Substitutions in an antibody Fv against a Streptomyces carrier domain-containing protein

Target, from a Streptomyces carrier domain-containing protein: MSDQLTPGHALLLEFVDLPELLDGIGRDDDLTTAGLNSGDLIRLALAIEEQTGNPLDDDELTALHTVAGIDQVLTARSADVSEAA

Starting binder, with VH and VL each numbered sequentially: VH: EVQLVESGGGLVQPGGSLRLSCAASGFTSSNYSMNWVRQAPGKGLEWVGEIDGLFPGGTTHYAESVKGRFTISRDDSKNSLYLQMNSLKTEDTAVYYCARRDIGFSSSRHYHFGLDPWGQGTTVTVSS VL: DIVMTQTPLSLSVTPGQPASISCKSSQSLEFYKRYQFLNWVLQKPGQSPQRLIYEASNRDSGVPDRFSGSGSGTDFTLKISRVEAEDVGVYYCMQSLKLVTFGQGTKLEIK

Predicted starting complex, target first:
Amino acid sequence: MSDQLTPGHALLLEFVDLPELLDGIGRDDDLTTAGLNSGDLIRLALAIEEQTGNPLDDDELTALHTVAGIDQVLTARSADVSEAA
Amino acid sequence: EVQLVESGGGLVQPGGSLRLSCAASGFTSSNYSMNWVRQAPGKGLEWVGEIDGLFPGGTTHYAESVKGRFTISRDDSKNSLYLQMNSLKTEDTAVYYCARRDIGFSSSRHYHFGLDPWGQGTTVTVSS
Amino acid sequence: DIVMTQTPLSLSVTPGQPASISCKSSQSLEFYKRYQFLNWVLQKPGQSPQRLIYEASNRDSGVPDRFSGSGSGTDFTLKISRVEAEDVGVYYCMQSLKLVTFGQGTKLEIK
């Protein structure tokens, strides 16, 4: 019940240096003030680019500072339909 | 001509304070993780700390040996990085380098390409 | 922290002979099955450090092709096929997967 992992939270758990920093983290909590380092953030950005096929833009990079922001980026990219197809 | 130039090194007594500067040119330093690395005489390279540039506002991280004594800050209007060193010890004697964490984006790829460039270094001597 | 272990810590090499430096990490430096967050840095006598190899095997601009990097995961090697006098200095491996850490350095000397 209390263990709700969104796609963004699950992705963070794969790469974060100290996964216990994510214990009890809220969706809107600032990940950088929670103790994540630049290596964690670089790995997160690379993981999203690899899963979705396109480089992140500046607005997307800015959104990655919260779990909610990560989920929003992942959702927007998965909802990006192949209208060109 | 991406370049980093350190300054502010000198002789200081144990317990004293010193502030180092690193001036960046040829790139916007606030867009990068900027790092301090030191080298004690005759020793290897030791990472000191970073200030993150991936997000606005930049958070800092430090090696355990300097935590609580050293503070990294940045002045974006001067494209400059600073290392405030307090409660200095003789083991802090070293050449201090600033270095940029080189990040390539992936449509030419966002890779981490190590530390590049490095500055020329500035020497700090902590001695009575 | 990721511990980086270099061997040997010192090399004395006759000019024209090959040299090989090993770097082992306490954790895998491979990310997403393709990125190796391992770099090699050279510090020539009296100079600041400079990047030599990035992502385990890519030579930086201006690095002669007698330098080659290889390896993945936890086990990496820097090779110099024919050592020249200008190659003297201290070689460091460093990881950039997490907070940066360096190996102890390998001092390369001529003869």

All structures and binding changes described here came from a computational model, and none was measured.

1. Given VH p.Phe105Leu, the binder was predicted to hold the target about as well as the starting design, which served as the baseline. In CDR-H3, VH Phe105 had rested against target Leu61, and leucine kept that contact, while VH Pro56 gained one with target His65. A smaller hydrophobic side chain apparently sufficed in this setting. The substitution was not carried forward.

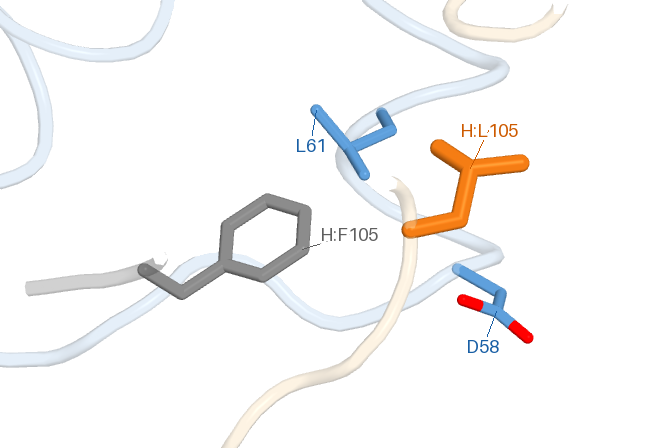
VH p.Phe105Leu near target Asp58 and Leu61, with the earlier binder overlaid on the new pose, the old side chain in gray, the new one in orange and target residues in blue. The close-ups each come from a single predicted structure, whose polar contacts are dashed; the text goes by what most predictions agree on, which may be fewer bonds.

2. Relative to the baseline, VL p.Leu97Tyr strengthened the modelled interaction. This CDR-L3 residue lay against target Arg43 and hydrogen-bonded to it through its own backbone, both before and after the change. An aromatic ring can offer arginine a broader surface than leucine does, but the unchanged contacts did not establish a cause. This mutant became the baseline.

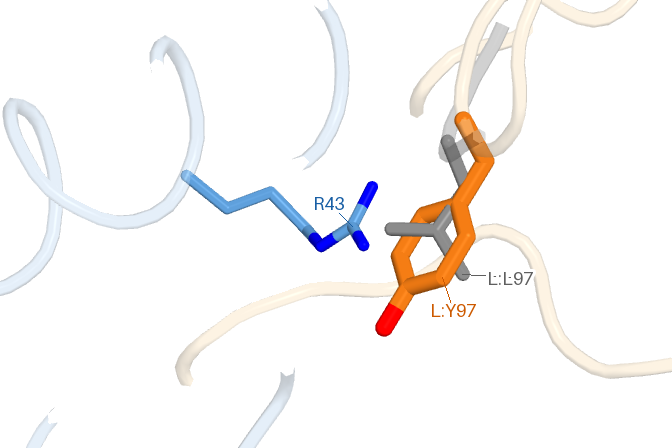
VL p.Leu97Tyr beside target Arg43.

3. The takeaway for VH p.Asp52Phe + VH p.Pro56Leu was that predicted binding improved. In CDR-H2, VH Asp52 had only grazed target Ser38 and Leu41, whereas phenylalanine packed against target Ser38 and Ile42. VH position 56 stayed peripheral, trading faint contact with target Asp30 and Thr32 for faint contact with target His65. Elsewhere, VH Thr59 lost a hydrogen bond to the backbone of target Thr32. Replacing a charge with a ring beside a hydrophobic patch plausibly helped, although neither substitution was tested alone. Both entered the baseline.

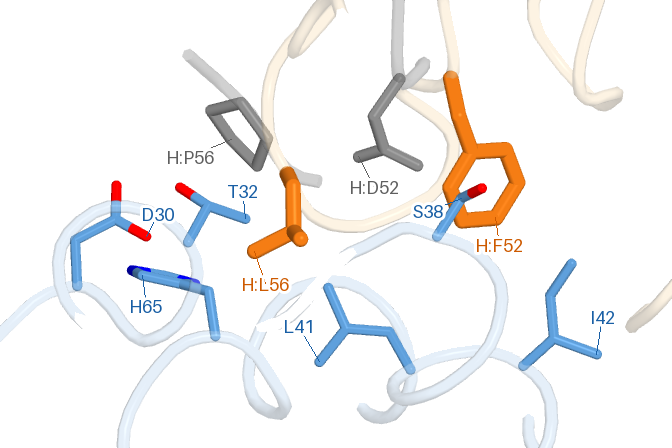
VH p.Asp52Phe + VH p.Pro56Leu with target Asp30, Thr32, Ser38, Leu41, Ile42 and His65.

4. Computed affinity after VH p.Phe105Leu, now made on the updated design, stood below that of the baseline. Here VH Phe105 reached target Ile42 and Ala45 as well as Leu61, and leucine retained only the last of these. The ring seemed to have more packing to lose than in mutant 1, a reminder that the effect of a substitution can depend on its surroundings. Phenylalanine stayed.

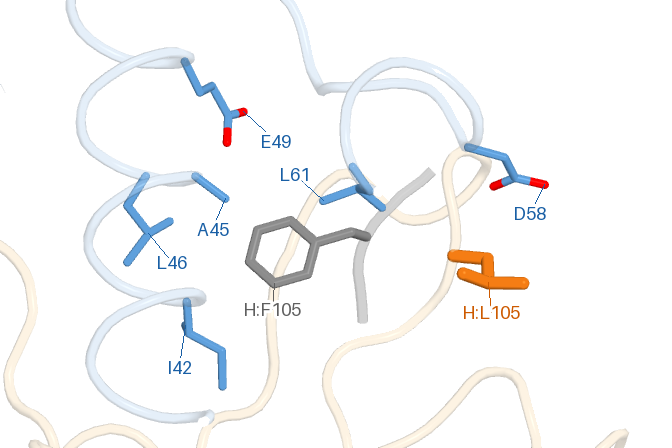
VH p.Phe105Leu among target Ile42, Ala45, Leu46, Glu49, Asp58 and Leu61.

5. With VH p.Phe55Ile, the binder was expected to bind less well than the baseline. The CDR-H2 phenylalanine had leaned on target Leu61, while isoleucine lost that contact and merely brushed target Thr62. Hydrophobicity alone appeared insufficient, probably because the shorter, branched side chain lacked the reach of the ring. The mutant was set aside.

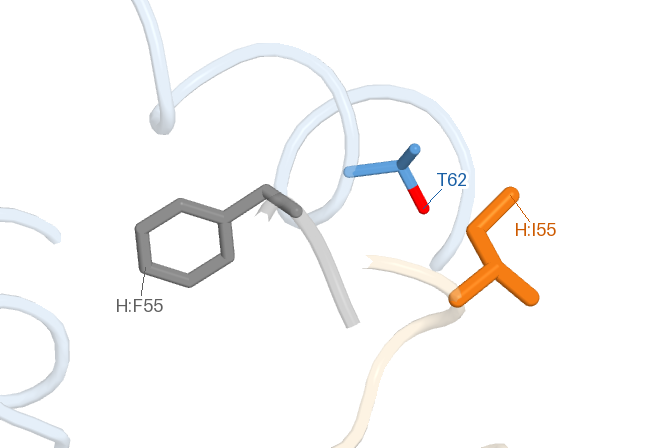
VH p.Phe55Ile near target Thr62, with the earlier binder overlaid on the new pose.

6. Compared with the baseline, VH p.Leu54Phe + VH p.Leu56Pro made the predicted interaction neither appreciably stronger nor weaker. In CDR-H2, VH Leu54 had skimmed target Leu61 and Thr62, and phenylalanine settled against both of them and target Leu41. Restoring proline at VH position 56 removed a marginal contact with target His65. The two effects may have offset each other, or each may have been small. Neither substitution was kept.

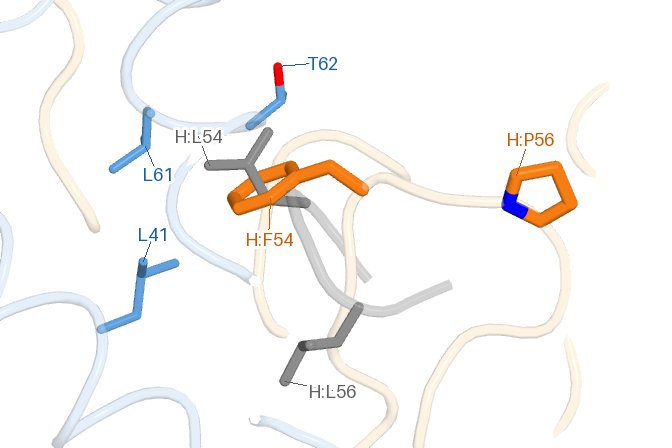
VH p.Leu54Phe + VH p.Leu56Pro near target Leu41, Leu61 and Thr62, with the earlier binder superimposed on the new pose.

7. For VH p.Glu50Asn, the upshot was that modelled binding deteriorated sharply. VH Glu50, in CDR-H2, had hydrogen-bonded to target Ser38. The mutant could not be placed reliably on the target, so its contacts were unknown. Asparagine is shorter than glutamate and uncharged, and it may have been unable to sustain that bond. The baseline was retained.

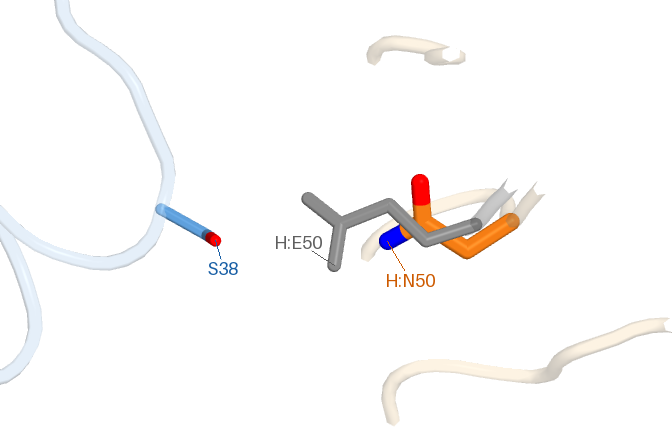
VH p.Glu50Asn with target Ser38.

8. Predicted affinity after VH p.Arg109Leu + VL p.Arg34Met fell below the baseline's. In CDR-H3, VH Arg109 had formed a salt bridge with target Glu49 and touched target Pro55, but leucine found no lasting partner. In CDR-L1, methionine preserved the packing of VL Arg34 against target Glu50 but gave up its salt bridge to that residue. The binder also shifted on the target. Removing positive charge opposite these neighboring glutamates was a likely cause, though the cost could not be assigned to either substitution. Both arginines stayed.

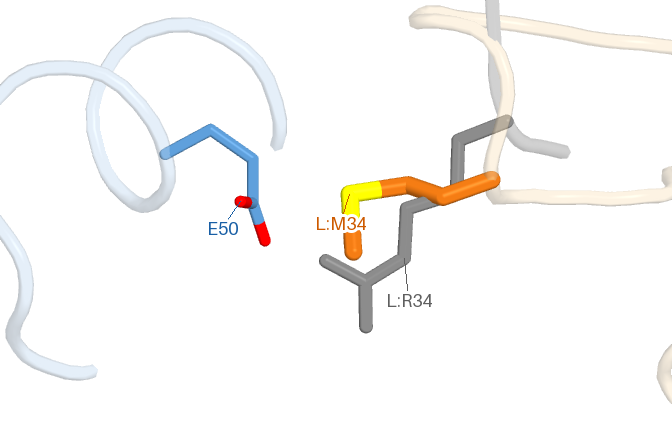
VL p.Arg34Met beside target Glu50.

9. Given VH p.Glu50Tyr, the binder was predicted to bind far worse than the baseline. As with asparagine, no dependable bound arrangement emerged once the glutamate that hydrogen-bonded to target Ser38 was gone. Tyrosine can form hydrogen bonds too, but its bulky, neutral ring was presumably a poor stand-in for a flexible side chain ending in a carboxylate. The substitution was dropped.

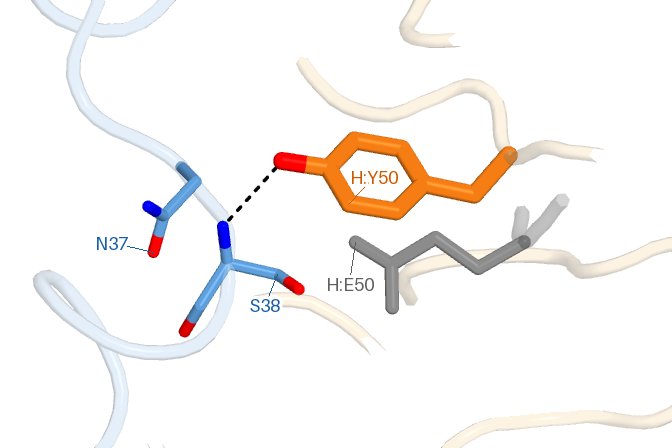
VH p.Glu50Tyr with target Asn37 and Ser38.

10. Relative to the baseline, VL p.Leu99Gly made the computed interaction much weaker. The CDR-L3 leucine had sat against target Asn37, which glycine scarcely reached. Removing the side chain probably left a gap, and glycine may also have loosened the binder's loop, since the lost contact seemed modest for so large an effect. Leucine was retained.

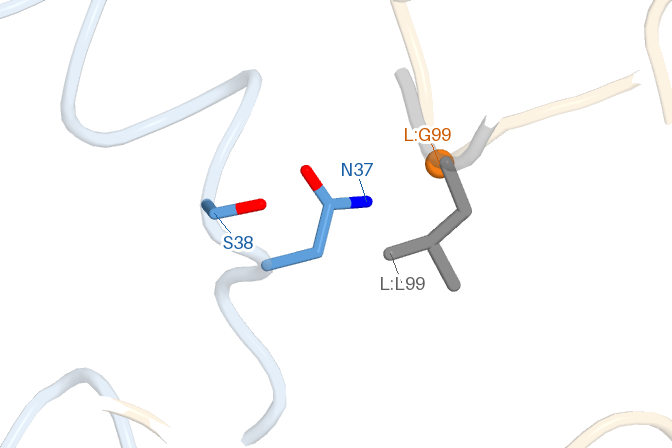
VL p.Leu99Gly near target Asn37 and Ser38.

11. The takeaway for VL p.Phe31Gln was that predicted binding deteriorated. In CDR-L1, glutamine kept the contacts that phenylalanine had made with target Phe15 and Arg43, and it added a hydrogen bond to the backbone of that arginine. The contacts alone therefore did not explain the decline. Possibly the new bond failed to repay the cost of burying a polar amide in place of a ring. The baseline did not change.

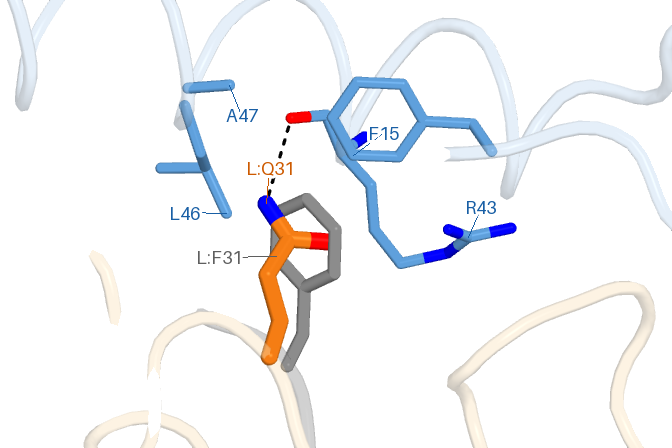
VL p.Phe31Gln among target Phe15, Arg43, Leu46 and Ala47.

12. Modelled affinity after VH p.Thr59His + VL p.Tyr32Phe stood below that of the baseline. In CDR-H2, histidine rested on target Thr32 as threonine had. In CDR-L1, phenylalanine still met target Ala47 and Glu50 but lost the tyrosine's packing and hydrogen bond with target Gln51. The missing hydroxyl offered the more visible explanation, although a cost from the histidine could not be excluded. Neither substitution went forward.

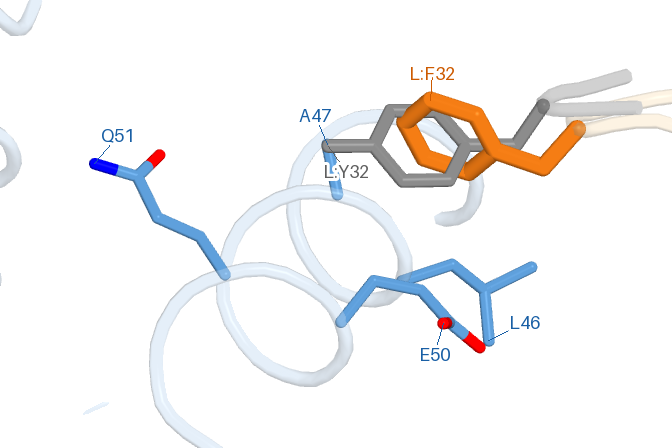
VL p.Tyr32Phe with target Leu46, Ala47, Glu50 and Gln51.

13. Carrying VL p.Tyr35Arg, the binder was expected to bind much less well than the baseline. This CDR-L1 tyrosine had covered target Leu46 and Glu50 and hydrogen-bonded to the latter. Arginine kept only the contact with target Leu46 and formed no salt bridge, despite the nearby acid. In addition, VL Tyr32 lost its hydrogen bond to target Gln51, and VL Arg34 stopped packing against target Glu50. The tyrosine thus appeared to help position its neighbors, and it stayed in place.

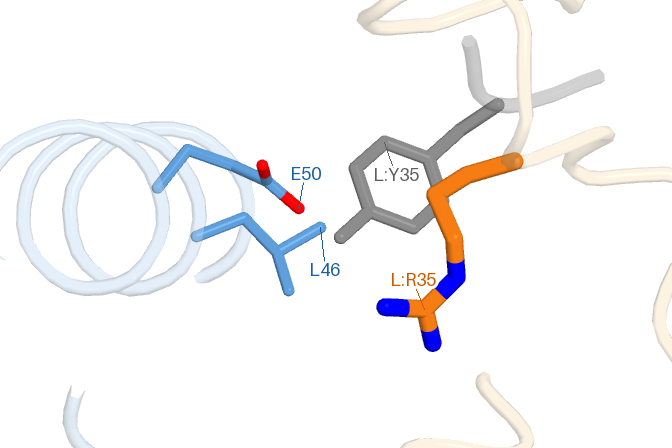
VL p.Tyr35Arg beside target Leu46 and Glu50.

14. Against the baseline, VL p.Lys98Ser made the predicted interaction stronger. In CDR-L3, lysine had lain against target Asp17 and formed a salt bridge with it, whereas serine made a hydrogen bond to the same residue. That exchange did not obviously account for a gain. One possibility was that a short, neutral donor cost less to immobilize and strip of water than a long, charged one. This mutant became the baseline.

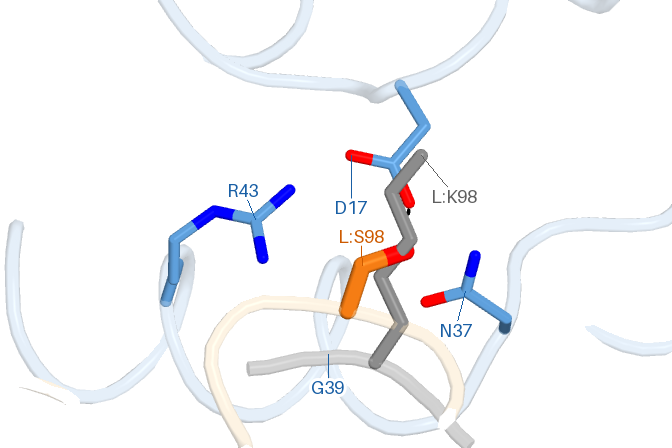
VL p.Lys98Ser with target Asp17, Asn37, Gly39 and Arg43.

15. For VH p.Glu50Leu, the result was a steep decline in computed binding. Glutamate had hydrogen-bonded to the backbone and side chain of target Ser38, and the nonpolar leucine hardly met that residue. New packing appeared between VH Phe52 and target Thr32 and Asn37, and between VL Phe31 and target Leu46. Meanwhile, VH Ser106 lost a hydrogen bond to target Asp58, and VL Tyr32 lost its packing against target Gln51. Together with the asparagine and tyrosine mutants, this suggested that a well-placed carboxylate anchored the binder at target Ser38. Glutamate was kept.

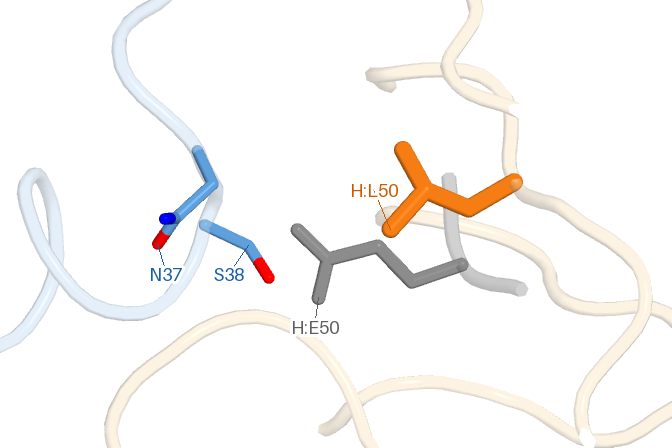
VH p.Glu50Leu near target Asn37 and Ser38.

16. Predicted affinity after VH p.Gly53Ser stood roughly level with the baseline's. Neither glycine nor serine at this CDR-H2 position made persistent contact with the target, although the adjacent VH Leu54 gained packing against target Leu61. The position seemed to tolerate a small side chain without benefiting from it, and the substitution was not adopted.

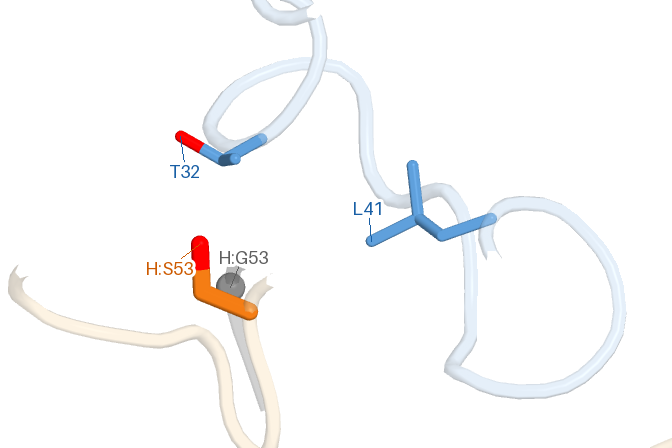
VH p.Gly53Ser with target Thr32 and Leu41.

The best design overall was mutant 14, which carried VH p.Asp52Phe + VH p.Pro56Leu + VL p.Leu97Tyr + VL p.Lys98Ser. It was predicted to bind far better than the starting design, with moderate confidence in its modelled interface.

Final sequence: VH: EVQLVESGGGLVQPGGSLRLSCAASGFTSSNYSMNWVRQAPGKGLEWVGEIFGLFLGGTTHYAESVKGRFTISRDDSKNSLYLQMNSLKTEDTAVYYCARRDIGFSSSRHYHFGLDPWGQGTTVTVSS VL: DIVMTQTPLSLSVTPGQPASISCKSSQSLEFYKRYQFLNWVLQKPGQSPQRLIYEASNRDSGVPDRFSGSGSGTDFTLKISRVEAEDVGVYYCMQSYSLVTFGQGTKLEIK

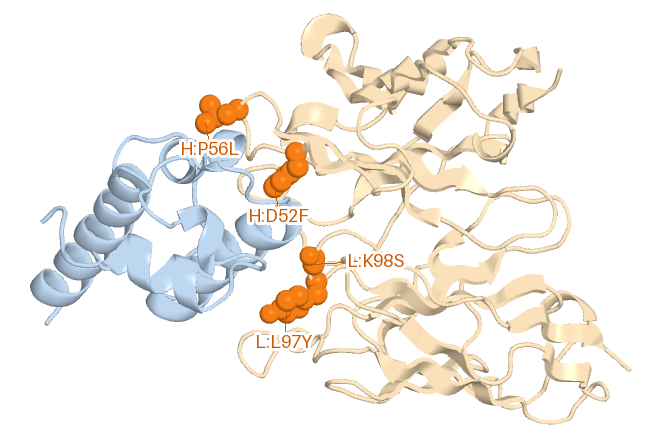
The whole final complex, with the target in pale blue, the binder in pale orange and the side chains that differ from the start as orange spheres.

Taken together, the predictions favored a binder with specific polar contacts around a hydrophobic center. The most sensitive positions were VH Glu50, whose carboxylate engaged target Ser38; VL Leu99, which supplied bulk against target Asn37; and VL Tyr35, which combined packing and hydrogen bonding over target Leu46 and Glu50.

Over the hydrophobic patch of target Leu41, Ile42, Ala45 and Leu61, the predictions favored aromatic rings at VH positions 55 and 105, and probably at VH position 52, which was changed only as part of a pair. Around target Arg43, they preferred VL Phe31 and VL Tyr97. Paired substitutions also gave tentative support to VH Arg109 and VL Arg34 opposite target Glu49 and Glu50, and to the hydroxyl of VL Tyr32 at target Gln51. Opposite charges were not always preferred, since at target Asp17 the small, neutral VL Ser98 outperformed lysine.

The changes to avoid, according to the predictions, were above all replacing VH Glu50, cutting VL Leu99 back to glycine and exchanging VL Tyr35 for arginine, followed by trading well-packed rings for smaller or polar side chains and removing VH Arg109 and VL Arg34 together.